Side-chain changes in a minibinder against FAD synthase

The target was FAD synthase from Methanocorpusculum labreanum.

Target sequence: MKKIVATGTFDILHPGHIYYLEESKKLGDELWVIVAREKNVVHKPRPIVSEDQRLKMIQSLKCVDHAVLGDQTDMYKPIREIDPAVITIGFNQKWSEEKLRADLAERNICADVVRISEYTGMPFTSSTKIIDEAVRRRTK

Starting binder sequence: SEEEQKLLLEELKEYVEAIKKFMKKNKKKYTEQEYKAMEESIKILQEVIKNEDYEAVEAYFSQ

Predicted complex (target, then binder):
Amino acid sequence: MKKIVATGTFDILHPGHIYYLEESKKLGDELWVIVAREKNVVHKPRPIVSEDQRLKMIQSLKCVDHAVLGDQTDMYKPIREIDPAVITIGFNQKWSEEKLRADLAERNICADVVRISEYTGMPFTSSTKIIDEAVRRRTK
Amino acid sequence: SEEEQKLLLEELKEYVEAIKKFMKKNKKKYTEQEYKAMEESIKILQEVIKNEDYEAVEAYFSQ
């Protein structure tokens, strides 16, 4: 049985999230999703939707076999417990593939890392550039 | 800034309309439960827009 782990915040569920998870599921037999806890989202504004509600929504998806909340202190604990063959990351997650592979190797976690491509059926990518300009206070 | 916040709010409005159009066109690709979950998410964004909740707008685009 080939287990896949996907991670994310999944704050507001949209077709891009479903695409990411469906493509992740195609890599194996069983898809486990680790949903970020609110207190562990530190690089970004707090999620709009509570972690329990986000978990419940992810659990409802057809392609998701299991969904769990991340660990409060050790992000790798649930990964070790699942023992996946593959860990997927989204196209826009700022996590370096090389750094993640190194961190996994350091912790004796033998999983491949795969970044899932952006879903091209949705108008997302130009919004990222506009957000960057707005944050830099040079809105056009 | 206020100008940046207004730009993000307008972008969110356009994005919500694009998602709704996509969902309607592609309804067959999703289970009833998946479609309802996405509709609930759209309602959350619509309330954010209505209330001009710029903090939530910024949080959404930071994902």
């Amino acid at each position: 049985m080939k287990k896949i782990v996907a991670t994310g915040t999944f704050d507001i569920l949209h077709p891009g999230h479903i695409y990411y998870l469906e493509e992740s599921k195609k890599l194996g037999d069983e898809l486990w999703v680790i949903v970020a806890r609110e207190k562990n989202v530190v690089h970004k504004p707090r999620p709009i939707v509570s972690e329990d509600q986000r978990l419940k929504m992810i659990q409802s998806l057809k392609c998701v076999d299991h969904a769990v909340l991340g660990d409060q202190t050790d992000m790798y604990k649930p990964i070790r417990e699942i023992d996946p063959a593959v860990i997927t990351i989204g196209f826009n997650q700022k996590w370096s593939e090389e750094k993640l592979r190194a961190d996994l190797a350091e912790r004796n976690i033998c999983a491949d890392v795969v970044r899932i491509s952006e879903y091209t059926g949705m108008p997302f990518t130009s919004s990222t550039k506009i957000i960057d300009e707005a944050v830099r206070r040079r809105t056009k | 800034s206020e100008e940046e916040q207004k730009l993000l709010l307008e972008e969110l409005k356009e994005y919500v309309e694009a998602i709704k159009k996509f969902m309607k066109k592609n309804k067959k690709k999703y289970t009833e439960q998946e479609y309802k979950a996405m509709e609930e998410s759209i309602k959350i964004l619509q309330e954010v827009i209505k209330n001009e909740d710029y903090e939530a707008v910024e949080a959404y685009f930071s994902q």

All structures and effects described here were predicted by a model, and none was tested in the laboratory.

The first variant, p.Ser41Met, replaced a serine in the binder's second helix that lay against target Ile12 and Leu13 and hydrogen-bonded to the Leu13 backbone. The modelled interaction got weaker, and the starting design remained the running best. Met41 could not be placed reliably, but its side chain cannot donate that hydrogen bond and was probably too long for the space.

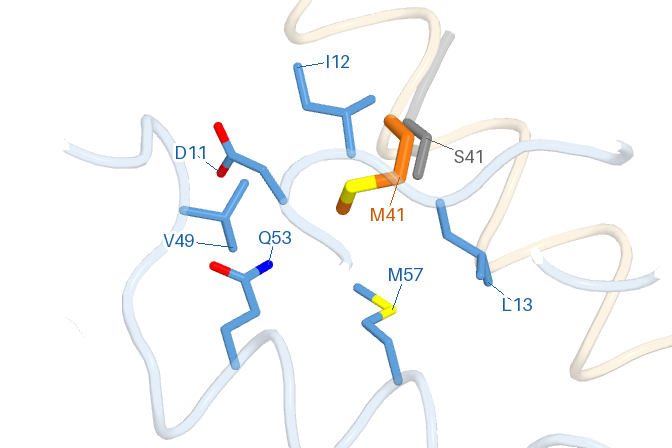
The p.Ser41Met site near target Ile12, Leu13 and Met57, with the old side chain in gray, the new one in orange and target residues in blue. Only one of the repeated predictions is pictured each time, with dashes for its possible hydrogen bonds; the text counts only contacts that most of the models share.

On the same helix, p.Glu34Arg changed a glutamate that touched target Leu61 and hydrogen-bonded to the backbone of Lys62. By the model, this variant was far less likely to bind. No dependable complex emerged. Arginine reverses the charge and cannot stand in as a hydrogen-bond acceptor, which plausibly suited it poorly to a site beside a lysine.

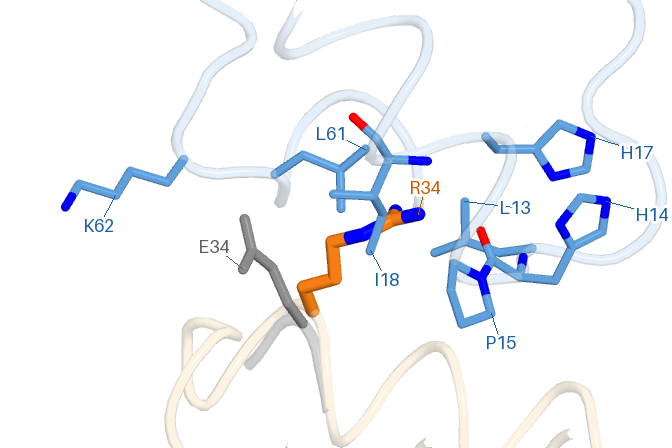
The p.Glu34Arg variant overlaid on the earlier pose, near target Ile18, Leu61 and Lys62.

With p.Glu34Val, the glutamate beside target Leu61 and Lys62 became small and nonpolar. The modelled interaction weakened, and the binding geometry was uncertain. Since valine adds no positive charge, the two results together suggested that the carboxylate itself was useful.

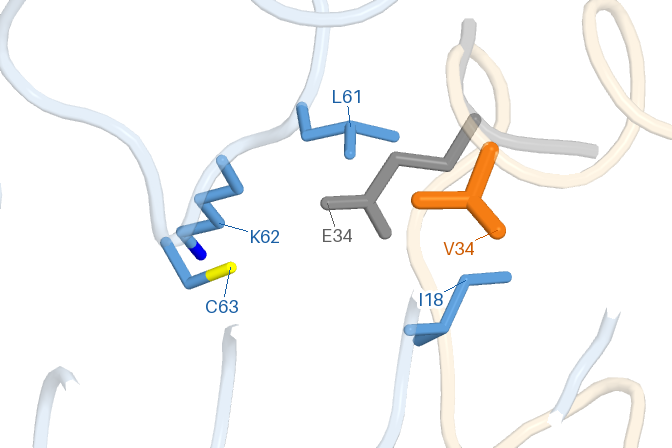
The p.Glu34Val site with target Ile18, Leu61 and Lys62.

In p.Met23Trp/p.Leu45Phe/p.Ser62Asp, each binder helix received a substitution. Met23 had grazed target Pro15, Leu45 had rested on target Ile12, and Ser62 on target Pro45. The model rated the variant less likely to bind and gave no trustworthy contacts. Aromatic bulk or the new charge could have been responsible.

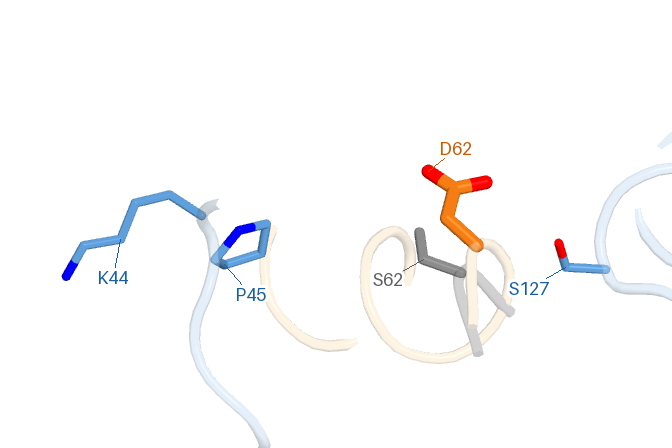
The p.Ser62Asp site with target Lys44, Pro45 and Ser127.

Next came p.Phe22Tyr/p.Ala37Leu/p.Ala59Ser. Phe22, in the first helix, had sat against target Pro15, Tyr119 and Met122. Ala37 had scarcely reached target Leu13 and Met57, and Ala59 had touched target Pro45. The modelled interaction got stronger, and all three substitutions entered the running best.

Tyr22 kept the ring's contacts, added target Gly121 and hydrogen-bonded to Tyr119. Leu37 settled against target Leu13 and Met57, while Ser59 stayed on target Pro45 and hydrogen-bonded to the Arg46 backbone. Elsewhere, binder Tyr60 reached target His14 and binder Ser41 left target Ile12. Fuller hydrophobic packing and the added hydroxyls were plausible contributors, though their effects were not separated.

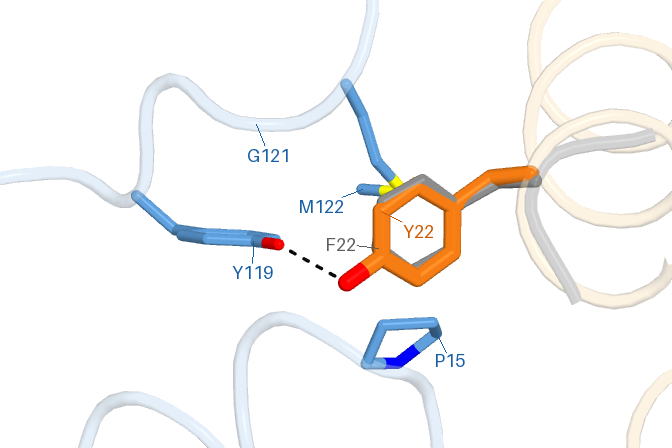
The p.Phe22Tyr site with target Pro15, Tyr119, Gly121 and Met122.

The variant p.Glu11Asn/p.Tyr22Thr/p.Leu37Pro altered Glu11, then on target Ile131, along with the ring at target Tyr119 and the leucine on target Leu13 and Met57. Binding became far less likely, by the model, and no reliable arrangement was found. Proline probably disturbed the second helix, and threonine could hardly cover the surface that the ring had.

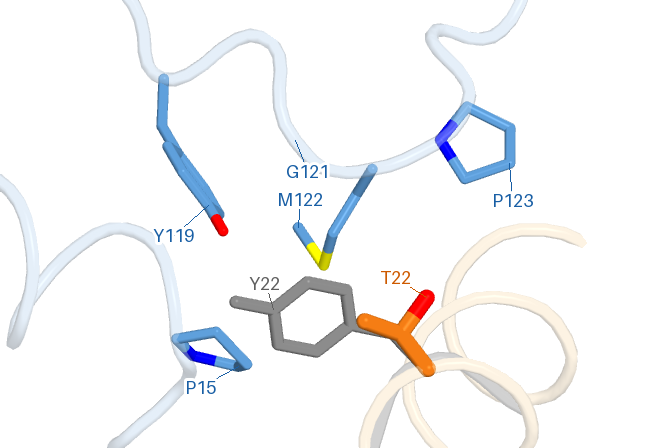
The p.Tyr22Thr site overlaid on the earlier pose, near target Pro15, Tyr119 and Met122.

In p.Ile44Met/p.Leu45Pro/p.Ser62Thr, the first two original residues had both leaned on target Ile12, while Ser62 had touched target Lys44 and hydrogen-bonded to its backbone. The result was a much weaker modelled interaction. The new contacts were unresolved, but a proline within the second helix was again a likely cause.

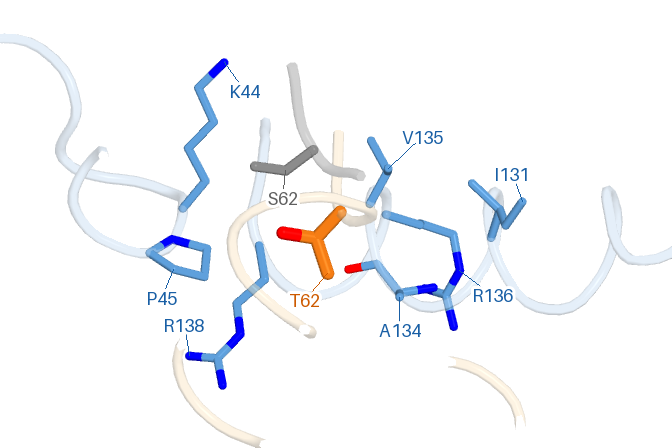
The p.Ser62Thr site overlaid on the earlier pose, near target Lys44, Pro45 and Arg138.

The substitutions p.Leu8Val/p.Met23Arg/p.Ile44Asn replaced residues that had met target Ile130, Pro15 (only faintly) and Ile12, respectively. This design was much less likely to bind, by the model, which could not dock it convincingly. Loss of nonpolar contact, including polar asparagine facing target Ile12, may have contributed.

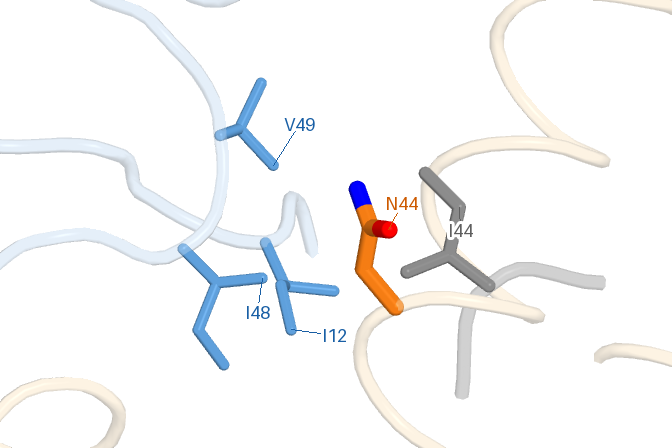
The p.Ile44Asn site with target Ile12, Ile48 and Val49.

In the third helix, p.Ala56Ile enlarged an alanine that touched target Ile48. The modelled interaction got weaker. Ile56 kept that contact and binder Ser41 regained target Ile12, but binder Ser59 lost its hydrogen bond to target Arg46, and binder Tyr60 and Gln63 lost their packing against target His14 and Asp11. The branched side chain may have nudged the helix out of position.

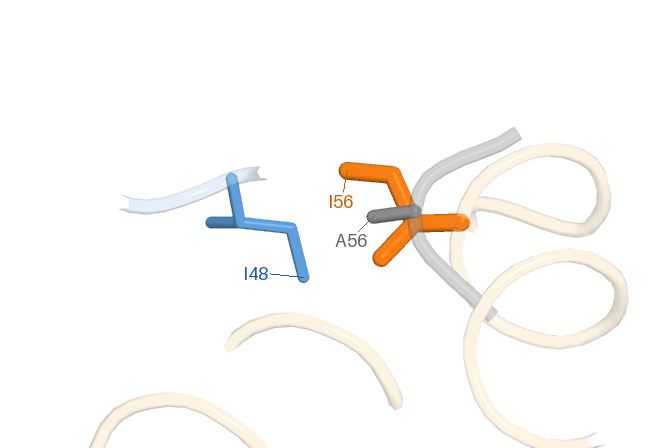
The p.Ala56Ile site beside target Ile48.

The variant p.Tyr15Ile/p.Tyr60Ala/p.Ser62Trp changed Tyr15, which by then had no consistent partner, Tyr60, which lay on target Ile12 and His14, and Ser62, which was bonded to the target Lys44 backbone. By the model it was about as likely to bind as the running best, and it was not kept. Ile15 touched target Phe124, Ala60 only brushed target Ile48, and Trp62 covered target Lys44 and Pro45. New packing may have offset what was lost.

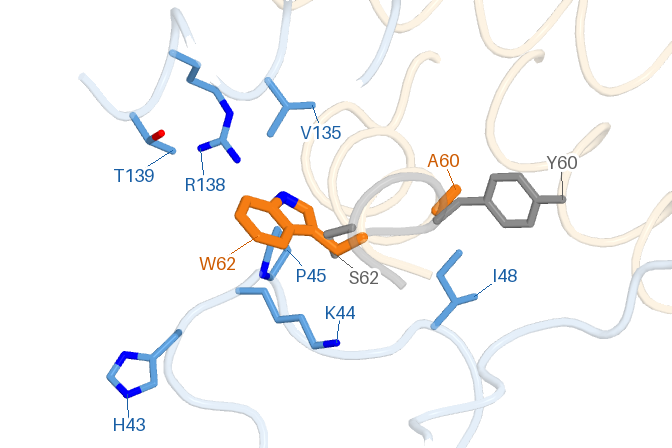
The p.Ser62Trp and p.Tyr60Ala sites with target Lys44, Pro45 and Ile48.

With p.Leu45Tyr/p.Ser59Ala/p.Ser62Tyr, the leucine on target Ile12 changed together with the serines bonded to the target backbone at Arg46 and Lys44. The modelled interaction weakened sharply, leaving the binder's placement in doubt. Alanine lacks the hydroxyl for the first of those bonds, and the tyrosines may have crowded the interface.

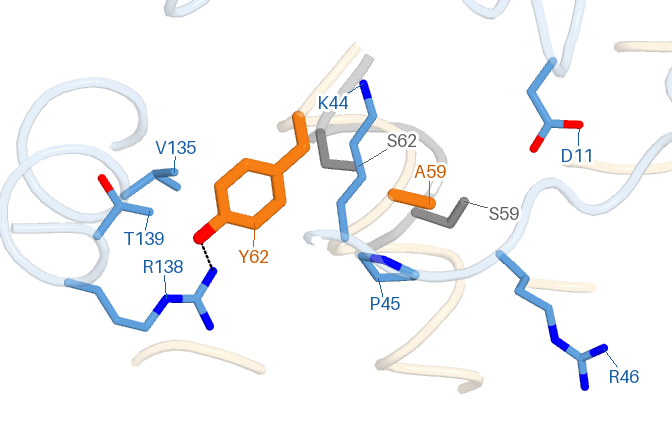
The p.Ser59Ala and p.Ser62Tyr sites with target Lys44, Pro45 and Arg46.

The single substitution p.Tyr15Glu replaced the first-helix tyrosine that lacked a stable target contact. The design became far more likely to bind, by the model, and was adopted as the running best. Glu15 lay against target Phe124 and binder Phe61 gained target Ser127, while binder Ser41 lost its packing on target Leu13. These contacts did not fully explain the gain, since Ile15 had also reached that phenylalanine. A slimmer, charged side chain may have let the helix sit better.

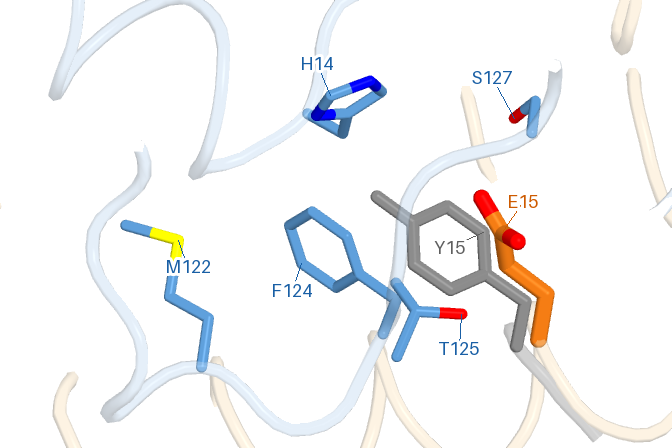
The p.Tyr15Glu site with target His14, Phe124 and Ser127.

In p.Gln33His/p.Glu34Trp/p.Tyr60Asn, Gln33 had only skimmed target Ser60, Glu34 had engaged target Leu61 and Lys62, and Tyr60 had covered target Ile12 and His14. The modelled interaction got much weaker, with no credible bound structure. This fitted the earlier losses at binder position 34, although the other substitutions could have shared the blame.

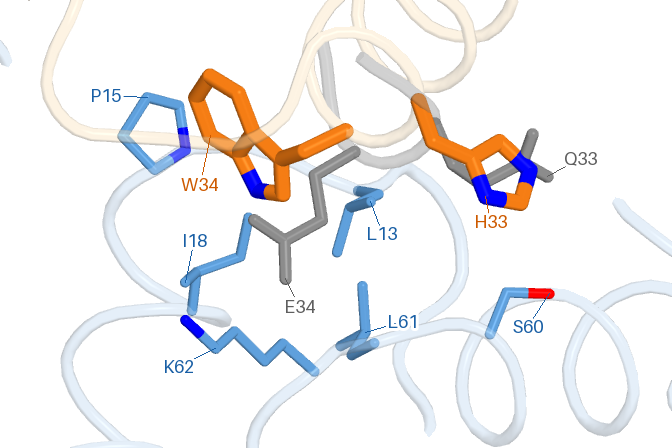
The p.Glu34Trp and p.Gln33His sites overlaid on the earlier pose, near target Ser60, Leu61 and Lys62.

Late in the first helix, p.Asn26His changed a residue with no lasting contact with the target. The modelled interaction was essentially unchanged, and the running best stayed as it was. His26 found no partner either, which probably explained the result. Binder Ser62 gained packing on target Lys44, while binder Leu8 and Phe61 lost target Ile131.

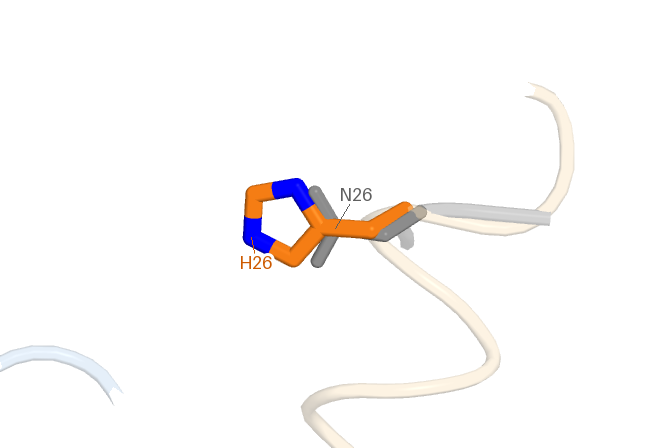
The p.Asn26His site, with no target residue near enough to be drawn.

The variant p.Glu15Phe/p.Tyr22Phe/p.Leu45Tyr replaced Glu15 on target Phe124, Tyr22, then on target Pro15, Met122 and Pro123, and Leu45 on target Ile12. The model made it far less likely to bind. Yet Phe15 touched target His14 and Phe124, Phe22 met target Pro15, Tyr119, Gly121 and Met122, and Tyr45 lay against target Asp11, Ile12 and Ile48, hydrogen-bonding to the aspartate. The contacts did not account for the loss. It did agree with glutamate's earlier advantage over an aromatic ring at position 15, and with the other setbacks involving a ring at 45.

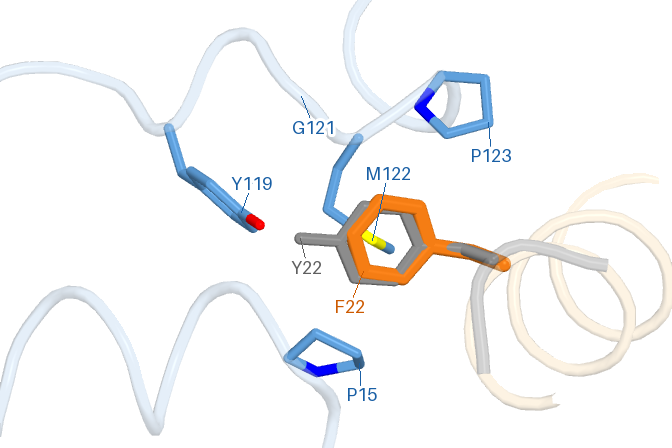
The p.Tyr22Phe site with target Pro15, Tyr119, Met122 and Pro123.

In p.Ser1Gly/p.Ile19Leu/p.Gln33Ile, the terminal Ser1 had no regular partner, Ile19 in the first helix had touched target Phe124, and Gln33 had grazed target Ser60. The modelled interaction grew stronger, and all three were carried forward. Gly1 remained free and Ile33 still hardly reached target Ser60, whereas Leu19 rested on target Pro15 and Met122. Binder Tyr22 regained target Gly121 and its hydrogen bond to Tyr119, while contacts with target Pro123 were lost. Leucine's different branching may have improved the fit around Tyr22, but it was not tested alone.

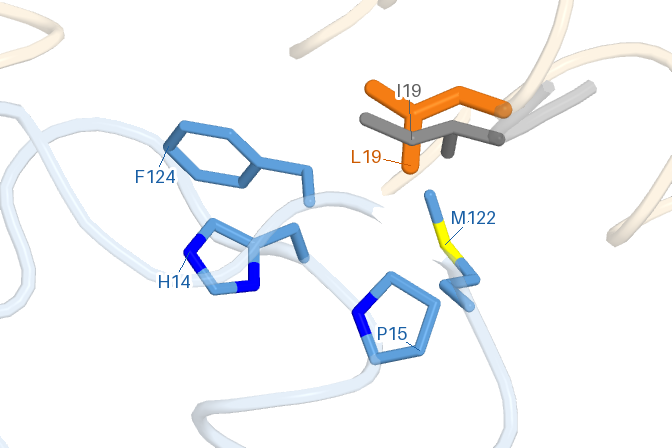
The p.Ile19Leu site with target Pro15, Met122 and Phe124.

The substitutions p.Leu7Ile/p.Glu15Ala/p.Leu37Asp changed Leu7 on target Ala134 and Arg138, Glu15 on target Phe124, and Leu37 on target Leu13 and Met57. Binding was much less likely, by the model, and the complex was poorly defined. Placing aspartate against a nonpolar patch was probably costly, and removing Glu15 may have added to the cost.

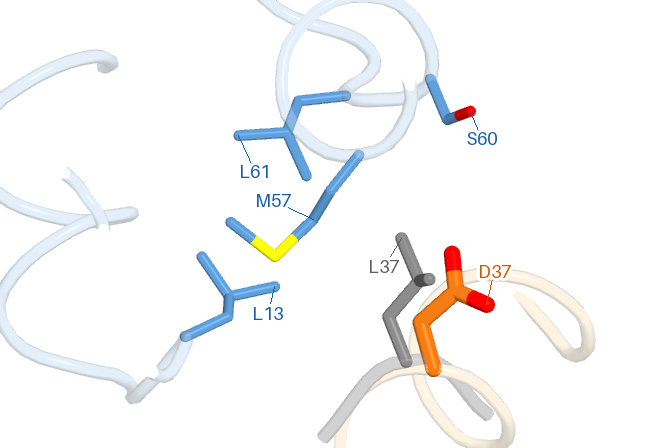
The p.Leu37Asp site overlaid on the earlier pose, near target Leu13 and Met57.

The best design overall carried p.Ser1Gly/p.Tyr15Glu/p.Ile19Leu/p.Phe22Tyr/p.Gln33Ile/p.Ala37Leu/p.Ala59Ser. By the model it was far more likely to bind than the starting design, and its interface was predicted with confidence.

Final binder sequence: GEEEQKLLLEELKEEVEALKKYMKKNKKKYTEIEYKLMEESIKILQEVIKNEDYEAVESYFSQ

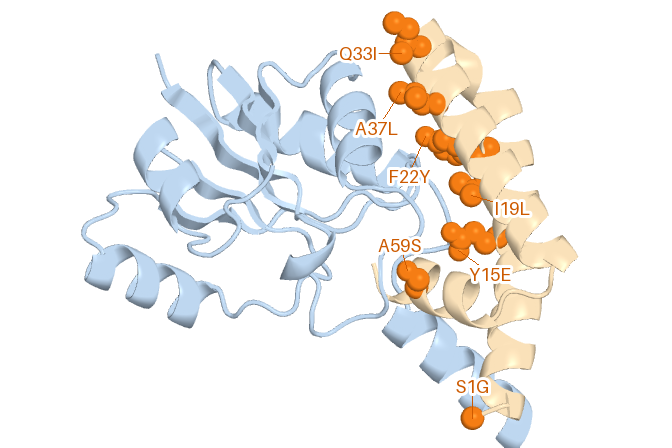
The final complex, with the target in pale blue, the binder in pale orange and side chains that differ from the start as orange spheres.

The predictions favored a binder with a nonpolar face on its second helix: Leu37 on target Leu13 and Met57, Met38 (never varied) on target Leu13, His14, Pro15 and Ile18, and Ile44 and Leu45 on target Ile12. Around it, they favored side chains able to hydrogen-bond to the target backbone, with binder Glu34, Ser41 and Ser59 reaching Lys62, Leu13 and Arg46, respectively. On the first helix, they favored Glu15 beside target Phe124, with Leu19 and Tyr22 over target Pro15 and Met122 and the tyrosine bonded to target Tyr119. Single substitutions supported binder Glu15, Glu34, Ser41 and the small Ala56, whereas the other preferences were inferred from combined changes or contacts.

The predictions argued against replacing binder Glu34, enlarging positions 41 or 56, and keeping an aromatic ring at 15. With less certainty, they also disfavored proline in the second helix, aromatic residues at 45, and charged or polar side chains at 37 or 44.